# Interface edits in a nanobody designed against a DUF1801 protein

The starting design is a 116-residue nanobody (VHH) whose position on its target cannot be modelled with confidence. The target is a DUF1801 domain-containing protein from a Chitinophagaceae bacterium, and the sequence used may cover only one domain. All structures and binding effects reported here are computed, not measured.

Target: MPGNVDAYLFTLTDPQQIIANRLRLLLFELVPEIQEKLSFNIPFYHYFGMFCYINAIPDGIDLGFCRGKDLVEEFPHLESRNRAIVASVTLYSLTDIYEKEVRAMIVAAALWNEEAKKKKIPMVKKMKPLKESSR

Starting design: QVQLVESGGGLVQPRGSLRLSCAASGFSVSRTIISWYRQAPGKEREMVSTILRSGKYKNYSDSVKGRFTISRDNAKNTVYLHMNSLKPEDTAVYYCNAVLGDSDPWGQGTQVTVSS

This is the structural model for those sequences.
């Protein structure tokens, strides 16, 4: 078993490895204060609480956002798949990162994690009417 | 080519109002995340407000909540920051930012000065 994220990523084969490495770079670029560690045997990321994870799937990567169900109306490629709070996007190539708007997903999820933490919104989702910080 | 241009800044008295505009070209504001940031002298740039792609989700920093409103006019391809009840602490250069698929363009900023 890998003992850290670097070791985990090294064990992957393509297309998983190239996609996962690119996502890691994007996460640090777009959310510079993000914290990374290996949890549940995969890369997990923290930013105002649990934020996202990179999970290998057959021939690709599943990028899961821990508060992602709150964002599914914003992003057509973000899918909850009957999960309580998580929504994820499946990526089978570097081109999918662009075509499925992953940069925008990361930014929106970071803003939402910060907002949700400040408002003490629990991870177990209760959809709030008019999710505006001004109210 | 992609561009954001801020306008509407100026000198205003305390408790006054201003409307800032962020006019976009080369992309549609309805398909992007648009944020307002500000930077006061000697301080780090801070997020002020964000509007998501649907326009239903809007976010405000605690320091402006209840006083500022973000809105979008898709026909004019412009995002607004409506600033009310202005305080000297709101004095800063205000920037807009967009998140695109391959880049995060910034405007050049507009100065807001609230006199004491």
């Amino acid at each position: 078993m890998p003992g850290n994220v670097d070791a985990y990523l090294f064990t992957l084969t393509d297309p998983q490895q190239i996609i996962a490495n690119r996502l890691r770079l994007l996460l640090f670029e777009l959310v510079p204060e993000i914290q990374e560690k290996l949890s549940f045997n995969i890369p997990f990321y923290h930013y105002f609480g649990m934020f996202c994870y990179i999970n290998a799937i057959p021939d690709g990567i599943d990028l899961g956002f821990c508060r992602g169900k709150d964002l599914v109306e914003e992003f057509p490629h973000l899918e909850s798949r009957n999960r309580a709070i998580v929504a994820s996007v499946t990526l089978y190539s570097l081109t999918d990162i662009y075509e499925k708007e992953v940069r925008a997903m990361i930014v929106a999820a970071a803003l939402w994690n910060e907002e949700a933490k400040k408002k003490k919104i629990p991870m177990v989702k209760k959809m709030k009417p008019l999710k505006e910080s001004s109210r | 080519q992609v561009q954001l241009v801020e306008s509407g800044g100026g000198l205003v008295q305390p408790r006054g109002s201003l409307r800032l505009s962020c006019a976009a070209s080369g992309f549609s504001v309805s398909r992007t995340i648009i944020s307002w940031y500000r930077q006061a002298p000697g301080k780090e740039r801070e997020m002020v407000s964000t509007i998501l792609r649907s326009g239903k989700y809007k976010n405000y920093s605690d320091s402006v909540k209840g006083r500022f409103t973000i809105s979008r006019d898709n026909a004019k391809n412009t995002v607004y920051l409506h600033m009310n009840s202005l305080k000297p602490e709101d004095t800063a250069v205000y920037y807009c930012n967009a998140v695109l698929g391959d880049s995060d363009p910034w405007g050049q900023g507009t100065q807001v000065t609230v006199s004491s």

Residues are numbered sequentially along each chain, not by an antibody scheme. Each mutant is made from and compared with the best design so far, called the reference, and every edit is in the binder.

## 1. V99I/G101E/S103A

What V99I/G101E/S103A produces is essentially unaltered predicted binding. These CDR3 edits enlarge a hydrophobic side chain, replace a flexible glycine with an acid and remove a hydroxyl. Neither design has a reliable placement, so no contacts can be compared. The starting design remains the reference.

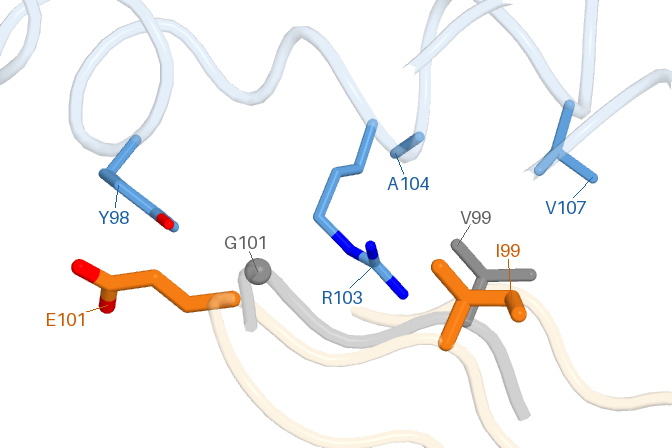
G101E and V99I near target Y98, R103, A104 and V107, with old side chains in grey, new ones in orange and target residues in blue. Each close-up shows one of several predicted models, with close polar atoms joined by dashes; some don't hold up in repeat predictions, and the text doesn't count them.

## 2. D102E

Introduced into the binder, D102E leaves the predicted affinity about the same. The edit lengthens a CDR3 side chain by a methylene while preserving its negative charge. The binder's position stays uncertain, and the edit is not kept.

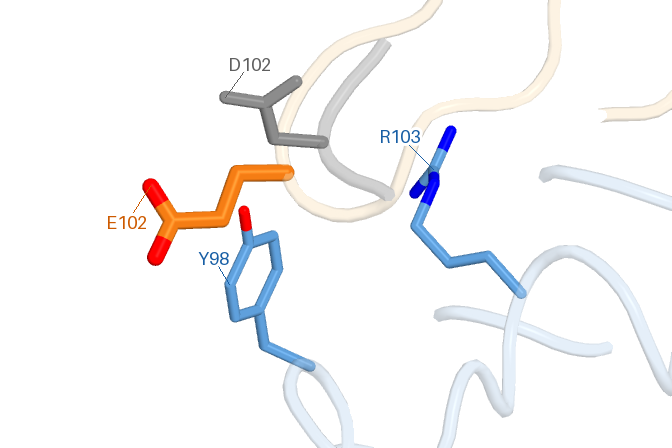
D102E with target Y98 and R103.

## 3. R53D

Under R53D, interaction with the target is predicted to be disfavoured. A long, positive CDR2 side chain becomes short and negative. The result may reflect a preference for positive charge here, but neither model offers dependable contacts to confirm it. R53 stays.

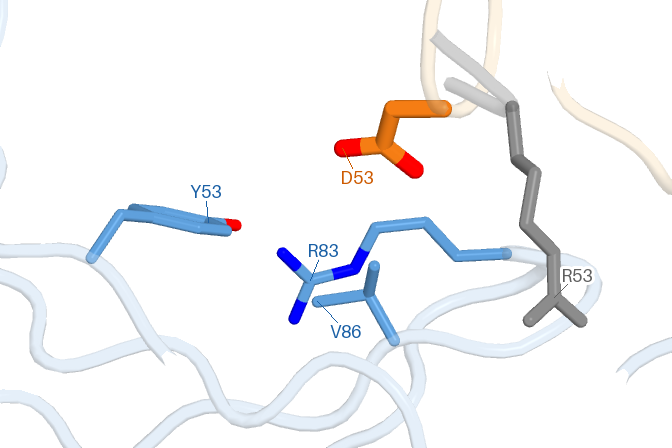
R53D with target Y53, R83 and V86, the old binder being laid onto the new pose.

## 4. V99P

The V99P mutant is expected to lose affinity. Proline restricts the backbone and removes its amide hydrogen, which could distort the start of CDR3. With both placements uncertain, contacts cannot explain the loss. The reference is unchanged.

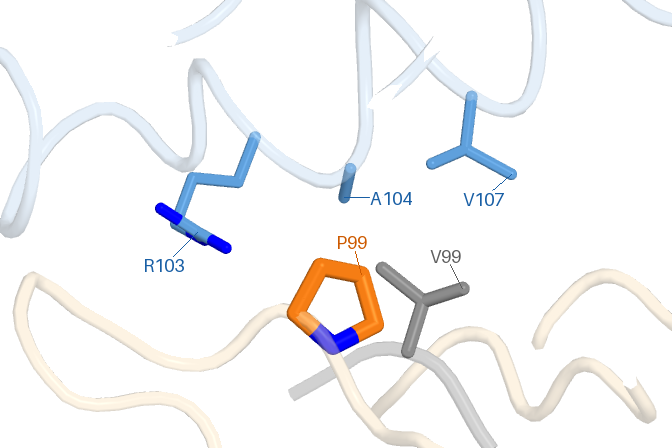
V99P with target R103, A104 and V107.

## 5. Y57F

Y57F produces tighter predicted binding. The binder now settles into a well-defined position, with F57 of CDR2 resting against target W112. The edit removes only the tyrosine hydroxyl, so a plausible inference is that this site suits a nonpolar ring better than one carrying a polar group that is costly to bury. This mutant becomes the reference.

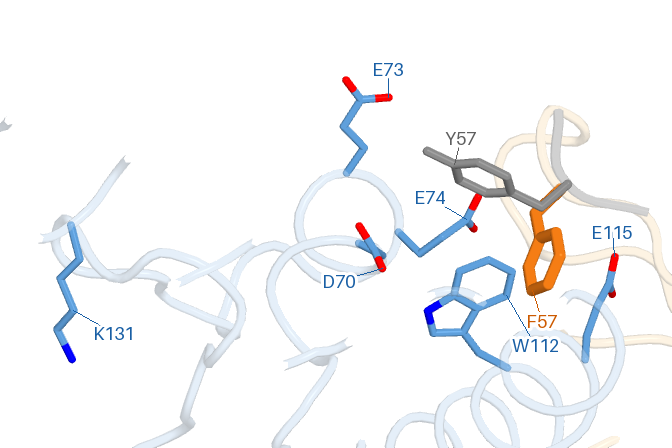
Y57F with target D70, E73, E74, W112, E115 and K131.

## 6. S54N

With S54N in the binder, the computed affinity is compromised. In the reference, S54 of CDR2 hydrogen-bonds to target E74 through both backbone and side chain, whereas the mutant cannot be placed reliably. Asparagine can also donate hydrogen bonds, but its longer side chain probably fits this close approach less well than a hydroxyl. S54 is retained.

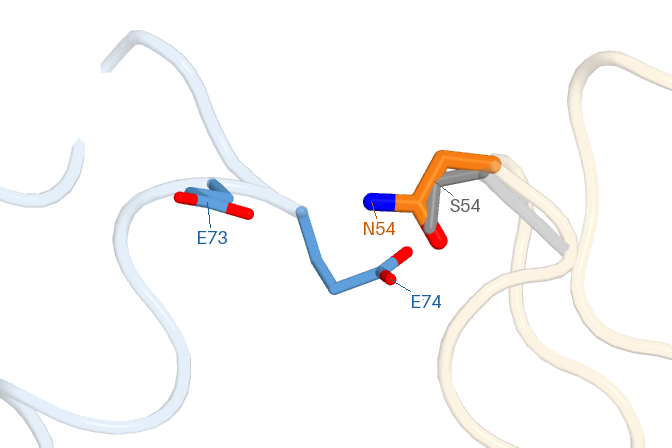
S54N with target E73 and E74, the mutant being laid onto the earlier design's pose.

## 7. S103G

Under S103G, interaction with the target is predicted to be largely unaffected. Binder position 103, in CDR3, only grazes target R103 as either serine or glycine, suggesting that its side chain contributes little. Framework K65 gains a salt bridge to target E115 without an evident overall benefit. The edit is not kept.

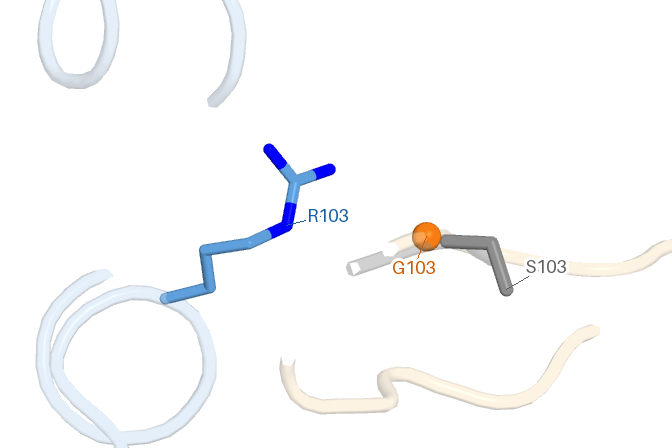
Binder edit S103G with target R103.

## 8. R53S

The R53S mutant is predicted to lose affinity. In the reference, R53 forms a salt bridge with target E101, lies against F75 and hydrogen-bonds with E74, including its backbone. Serine has neither the reach nor the charge for that salt bridge, and the placement becomes uncertain. Together with R53D, this suggests that the acidic patch favours a long, basic side chain. The reference stands.

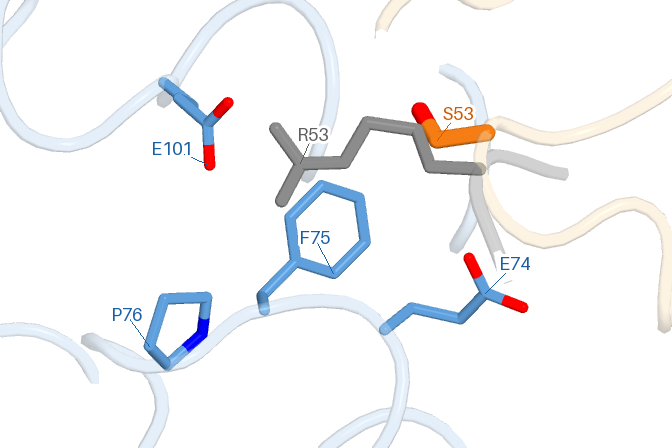
R53S with target E74, F75, P76 and E101.

## 9. T50Y/F57E

What T50Y/F57E produces is much weaker predicted binding. The original CDR2 residues contact a hydrophobic stretch of target helix, T50 at L111 and F57 at W112, and the mutant has no dependable pose. Tyrosine may crowd L111, while glutamate replaces a nonpolar ring with negative charge near an already acidic surface. Their effects cannot be separated, and both are discarded.

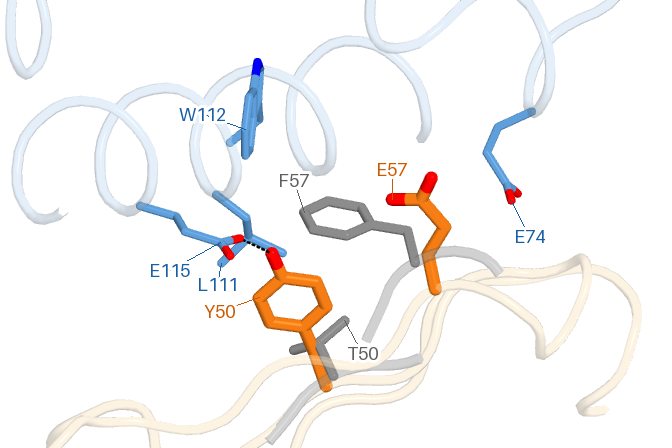
F57E and T50Y with target E74, L111, W112 and E115.

## 10. V99A

Introduced alone, V99A severely compromises the predicted affinity. V99 of CDR3 sits against target R103, A104 and V107, and trimming it to alanine leaves the binder without a clear position. The branched side chain probably fills space against this helix that a methyl group cannot. V99 stays.

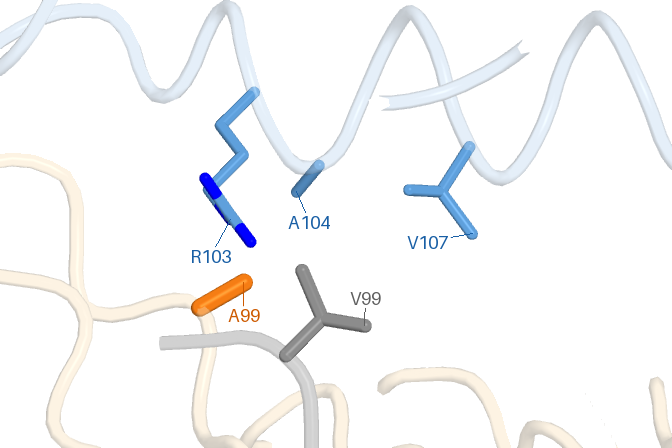
V99A with target R103, A104 and V107.

## 11. L52I/S54V/D102S

Under L52I/S54V/D102S, the modelled interaction is strongly disfavoured. In the reference, L52 contacts target E74 and A108, S54 hydrogen-bonds to E74, and D102 lies against Y98. The mutant cannot be positioned with confidence. Valine lacks the hydroxyl that engages E74, which is one plausible cause, but altered branching at 52 or the lost acid at 102 may also matter. None is carried forward.

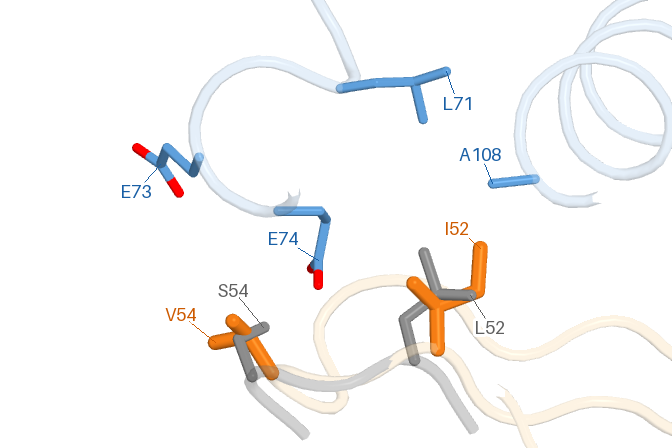
L52I and S54V with target L71, E73, E74 and A108.

## 12. I33V/K56L

The I33V/K56L mutant is expected to lose affinity. I33 of CDR1 covers target A104 and A108, and K56 of CDR2 forms a salt bridge with E73. Valine offers less hydrophobic surface and leucine cannot pair with an acid, so either edit could account for the loss and the now uncertain placement. The reference is unchanged.

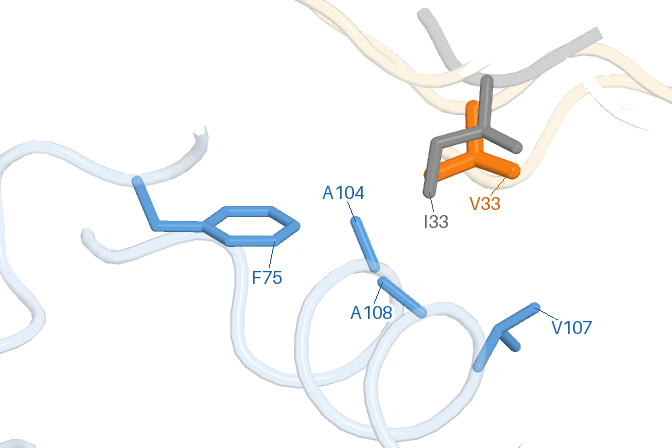
I33V with target F75, A104, V107 and A108.

## 13. I33W/R53W/L100E

I33W/R53W/L100E produces far weaker predicted binding. Tryptophans replace both I33, which fits against target A104 and A108, and R53, which engages E74, F75 and E101. L100 of CDR3 has only marginal contact with target R103 before it becomes glutamate. No reliable pose remains. Excess bulk and the lost charge pairing with E101 are likely contributors, though no edit is isolated. All are dropped.

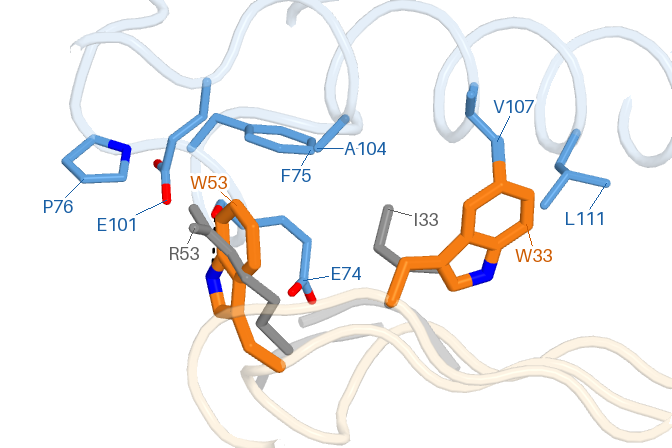
R53W and I33W with target E74, F75, P76, E101, A104, V107 and L111.

## 14. N59I

Introduced into CDR2, N59I improves the predicted affinity. N59 hydrogen-bonds to target E115, whereas I59 nestles against L111 and E115, and binder F57 gains contact with target L71. There are apparent costs in the framework: D62 loses its salt bridge to target K118 and approaches the like charge of E115, while K65 comes near target K119. The added nonpolar contact seems to outweigh these. This mutant becomes the reference.

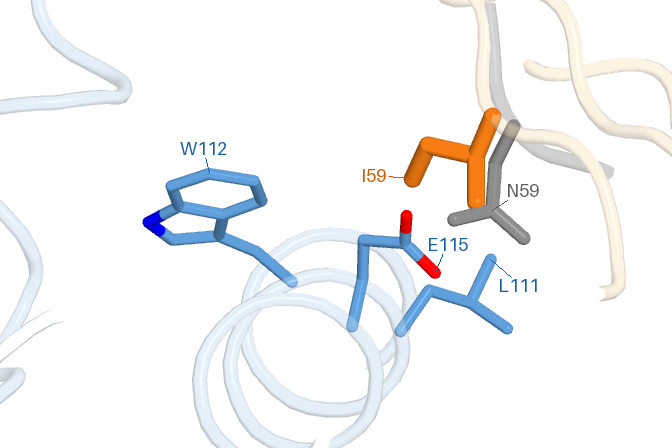
N59I with target L111, W112 and E115.

## 15. L52G/F57L

Under L52G/F57L, the interaction is predicted to be disfavoured. L52 contacts target E74 and A108, whereas G52 only brushes E74. L57 stays against E74 and gains a backbone hydrogen bond to it, but loses the contacts F57 makes with L71 and W112. Shrinking both side chains may leave too little hydrophobic contact, although neither edit is tested alone. The pair is not kept.

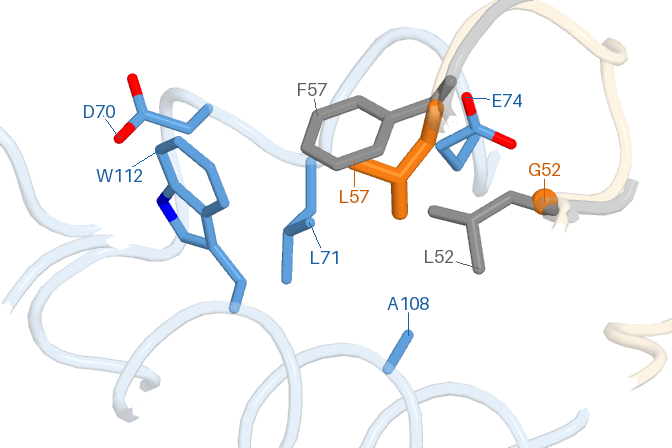
F57L and L52G with target D70, L71, E74, A108 and W112.

## 16. I33L/S54T

The I33L/S54T mutant is predicted to gain affinity. Binder position 33 shifts its contacts from target A104 and A108 to V107 and A108. T54 preserves the backbone and side-chain hydrogen bonds to E74 and adds close packing with it, as does neighbouring R53. Both edits appear to refine shape while conserving chemistry, and the gain cannot be assigned to either. Both enter the reference.

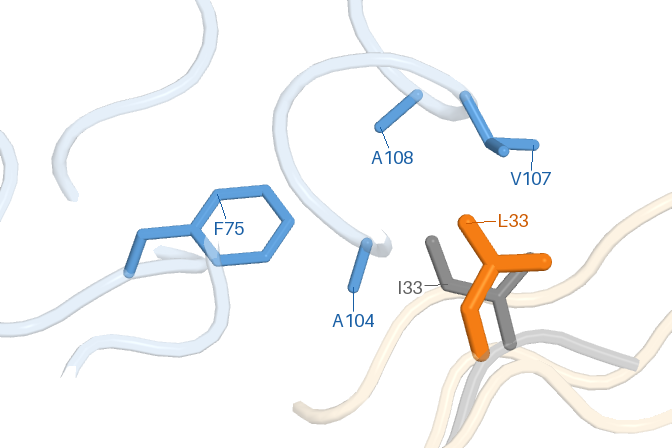
I33L with target F75, A104, V107 and A108.

## 17. L52G/R53K/S103G

What L52G/R53K/S103G produces is tighter predicted binding. K53 keeps the backbone hydrogen bond to target E74 and the salt bridge to E101, and trades contact with P76 for packing against E101. G52 gives up A108 and only skims E74, but binder F57 now reaches A108, and D62 regains its salt bridge to target K118. Binder position 103 remains peripheral.

Phenylalanine may partly occupy the space vacated at 52, which could explain why L52G fares differently here than alongside F57L. S103G alone made little difference earlier, but the credit here belongs to the combination, which becomes the reference.

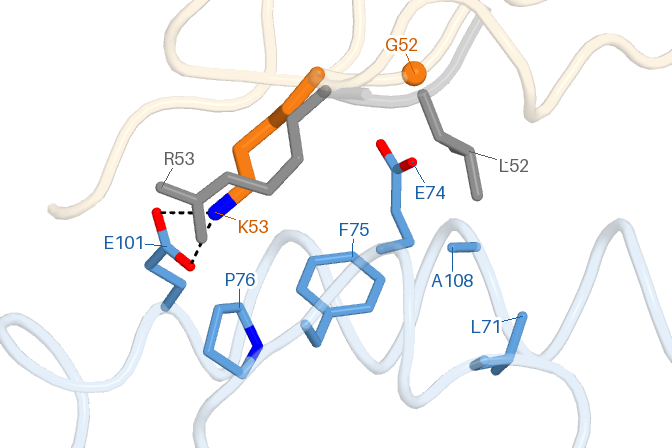
R53K and L52G with target L71, E74, F75, P76, E101 and A108.

## Final design

The best design is mutant 17, which carries I33L/L52G/R53K/S54T/Y57F/N59I/S103G. It is predicted to bind far better than the starting design, and its interface is modelled with confidence.

Final sequence: QVQLVESGGGLVQPRGSLRLSCAASGFSVSRTLISWYRQAPGKEREMVSTIGKTGKFKIYSDSVKGRFTISRDNAKNTVYLHMNSLKPEDTAVYYCNAVLGDGDPWGQGTQVTVSS

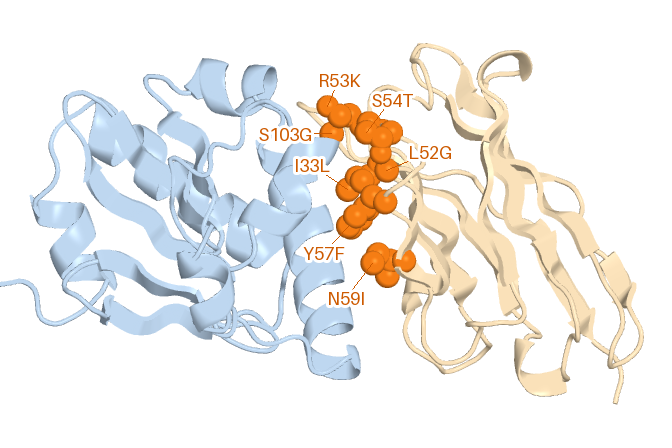
The final complex, with the target in pale blue, the binder in pale orange and side chains that differ from the start as orange spheres.

## What the target favours

The predictions favour nonpolar cover for the helical face formed by target A104, V107, A108 and L111. Medium-sized aliphatic side chains provide it at binder positions 33, 59 and 99, supported by T50 and framework M47. Position 57 does best with phenylalanine, which in the final design contacts target L71, E74 and A108 rather than W112. Glycine at 52 is accommodated with that ring present.

The neighbouring acidic patch favours hydrogen-bond donors and positive charge: a long, basic residue at binder position 53 for target E101, a small hydroxyl-bearing residue at 54 for E74, and lysine at 56 for E73. Further salt bridges link binder D62, K65 and D104 to target K118, E115 and R103, respectively, though these residues are not tested by edits and D104 also lies near the like charge of target E29. The backbone of binder L100 hydrogen-bonds to target R103, while binder position 103 appears to need no side chain.

The predictions argue against alanine or proline at binder position 99, serine or aspartate at 53, and asparagine at 54. With less certainty, because these edits occur only in combinations, they also disfavour large aromatics at 33, 50 or 53, an acid or leucine at 57, and removal of the hydroxyl at 54 or the charge at 56.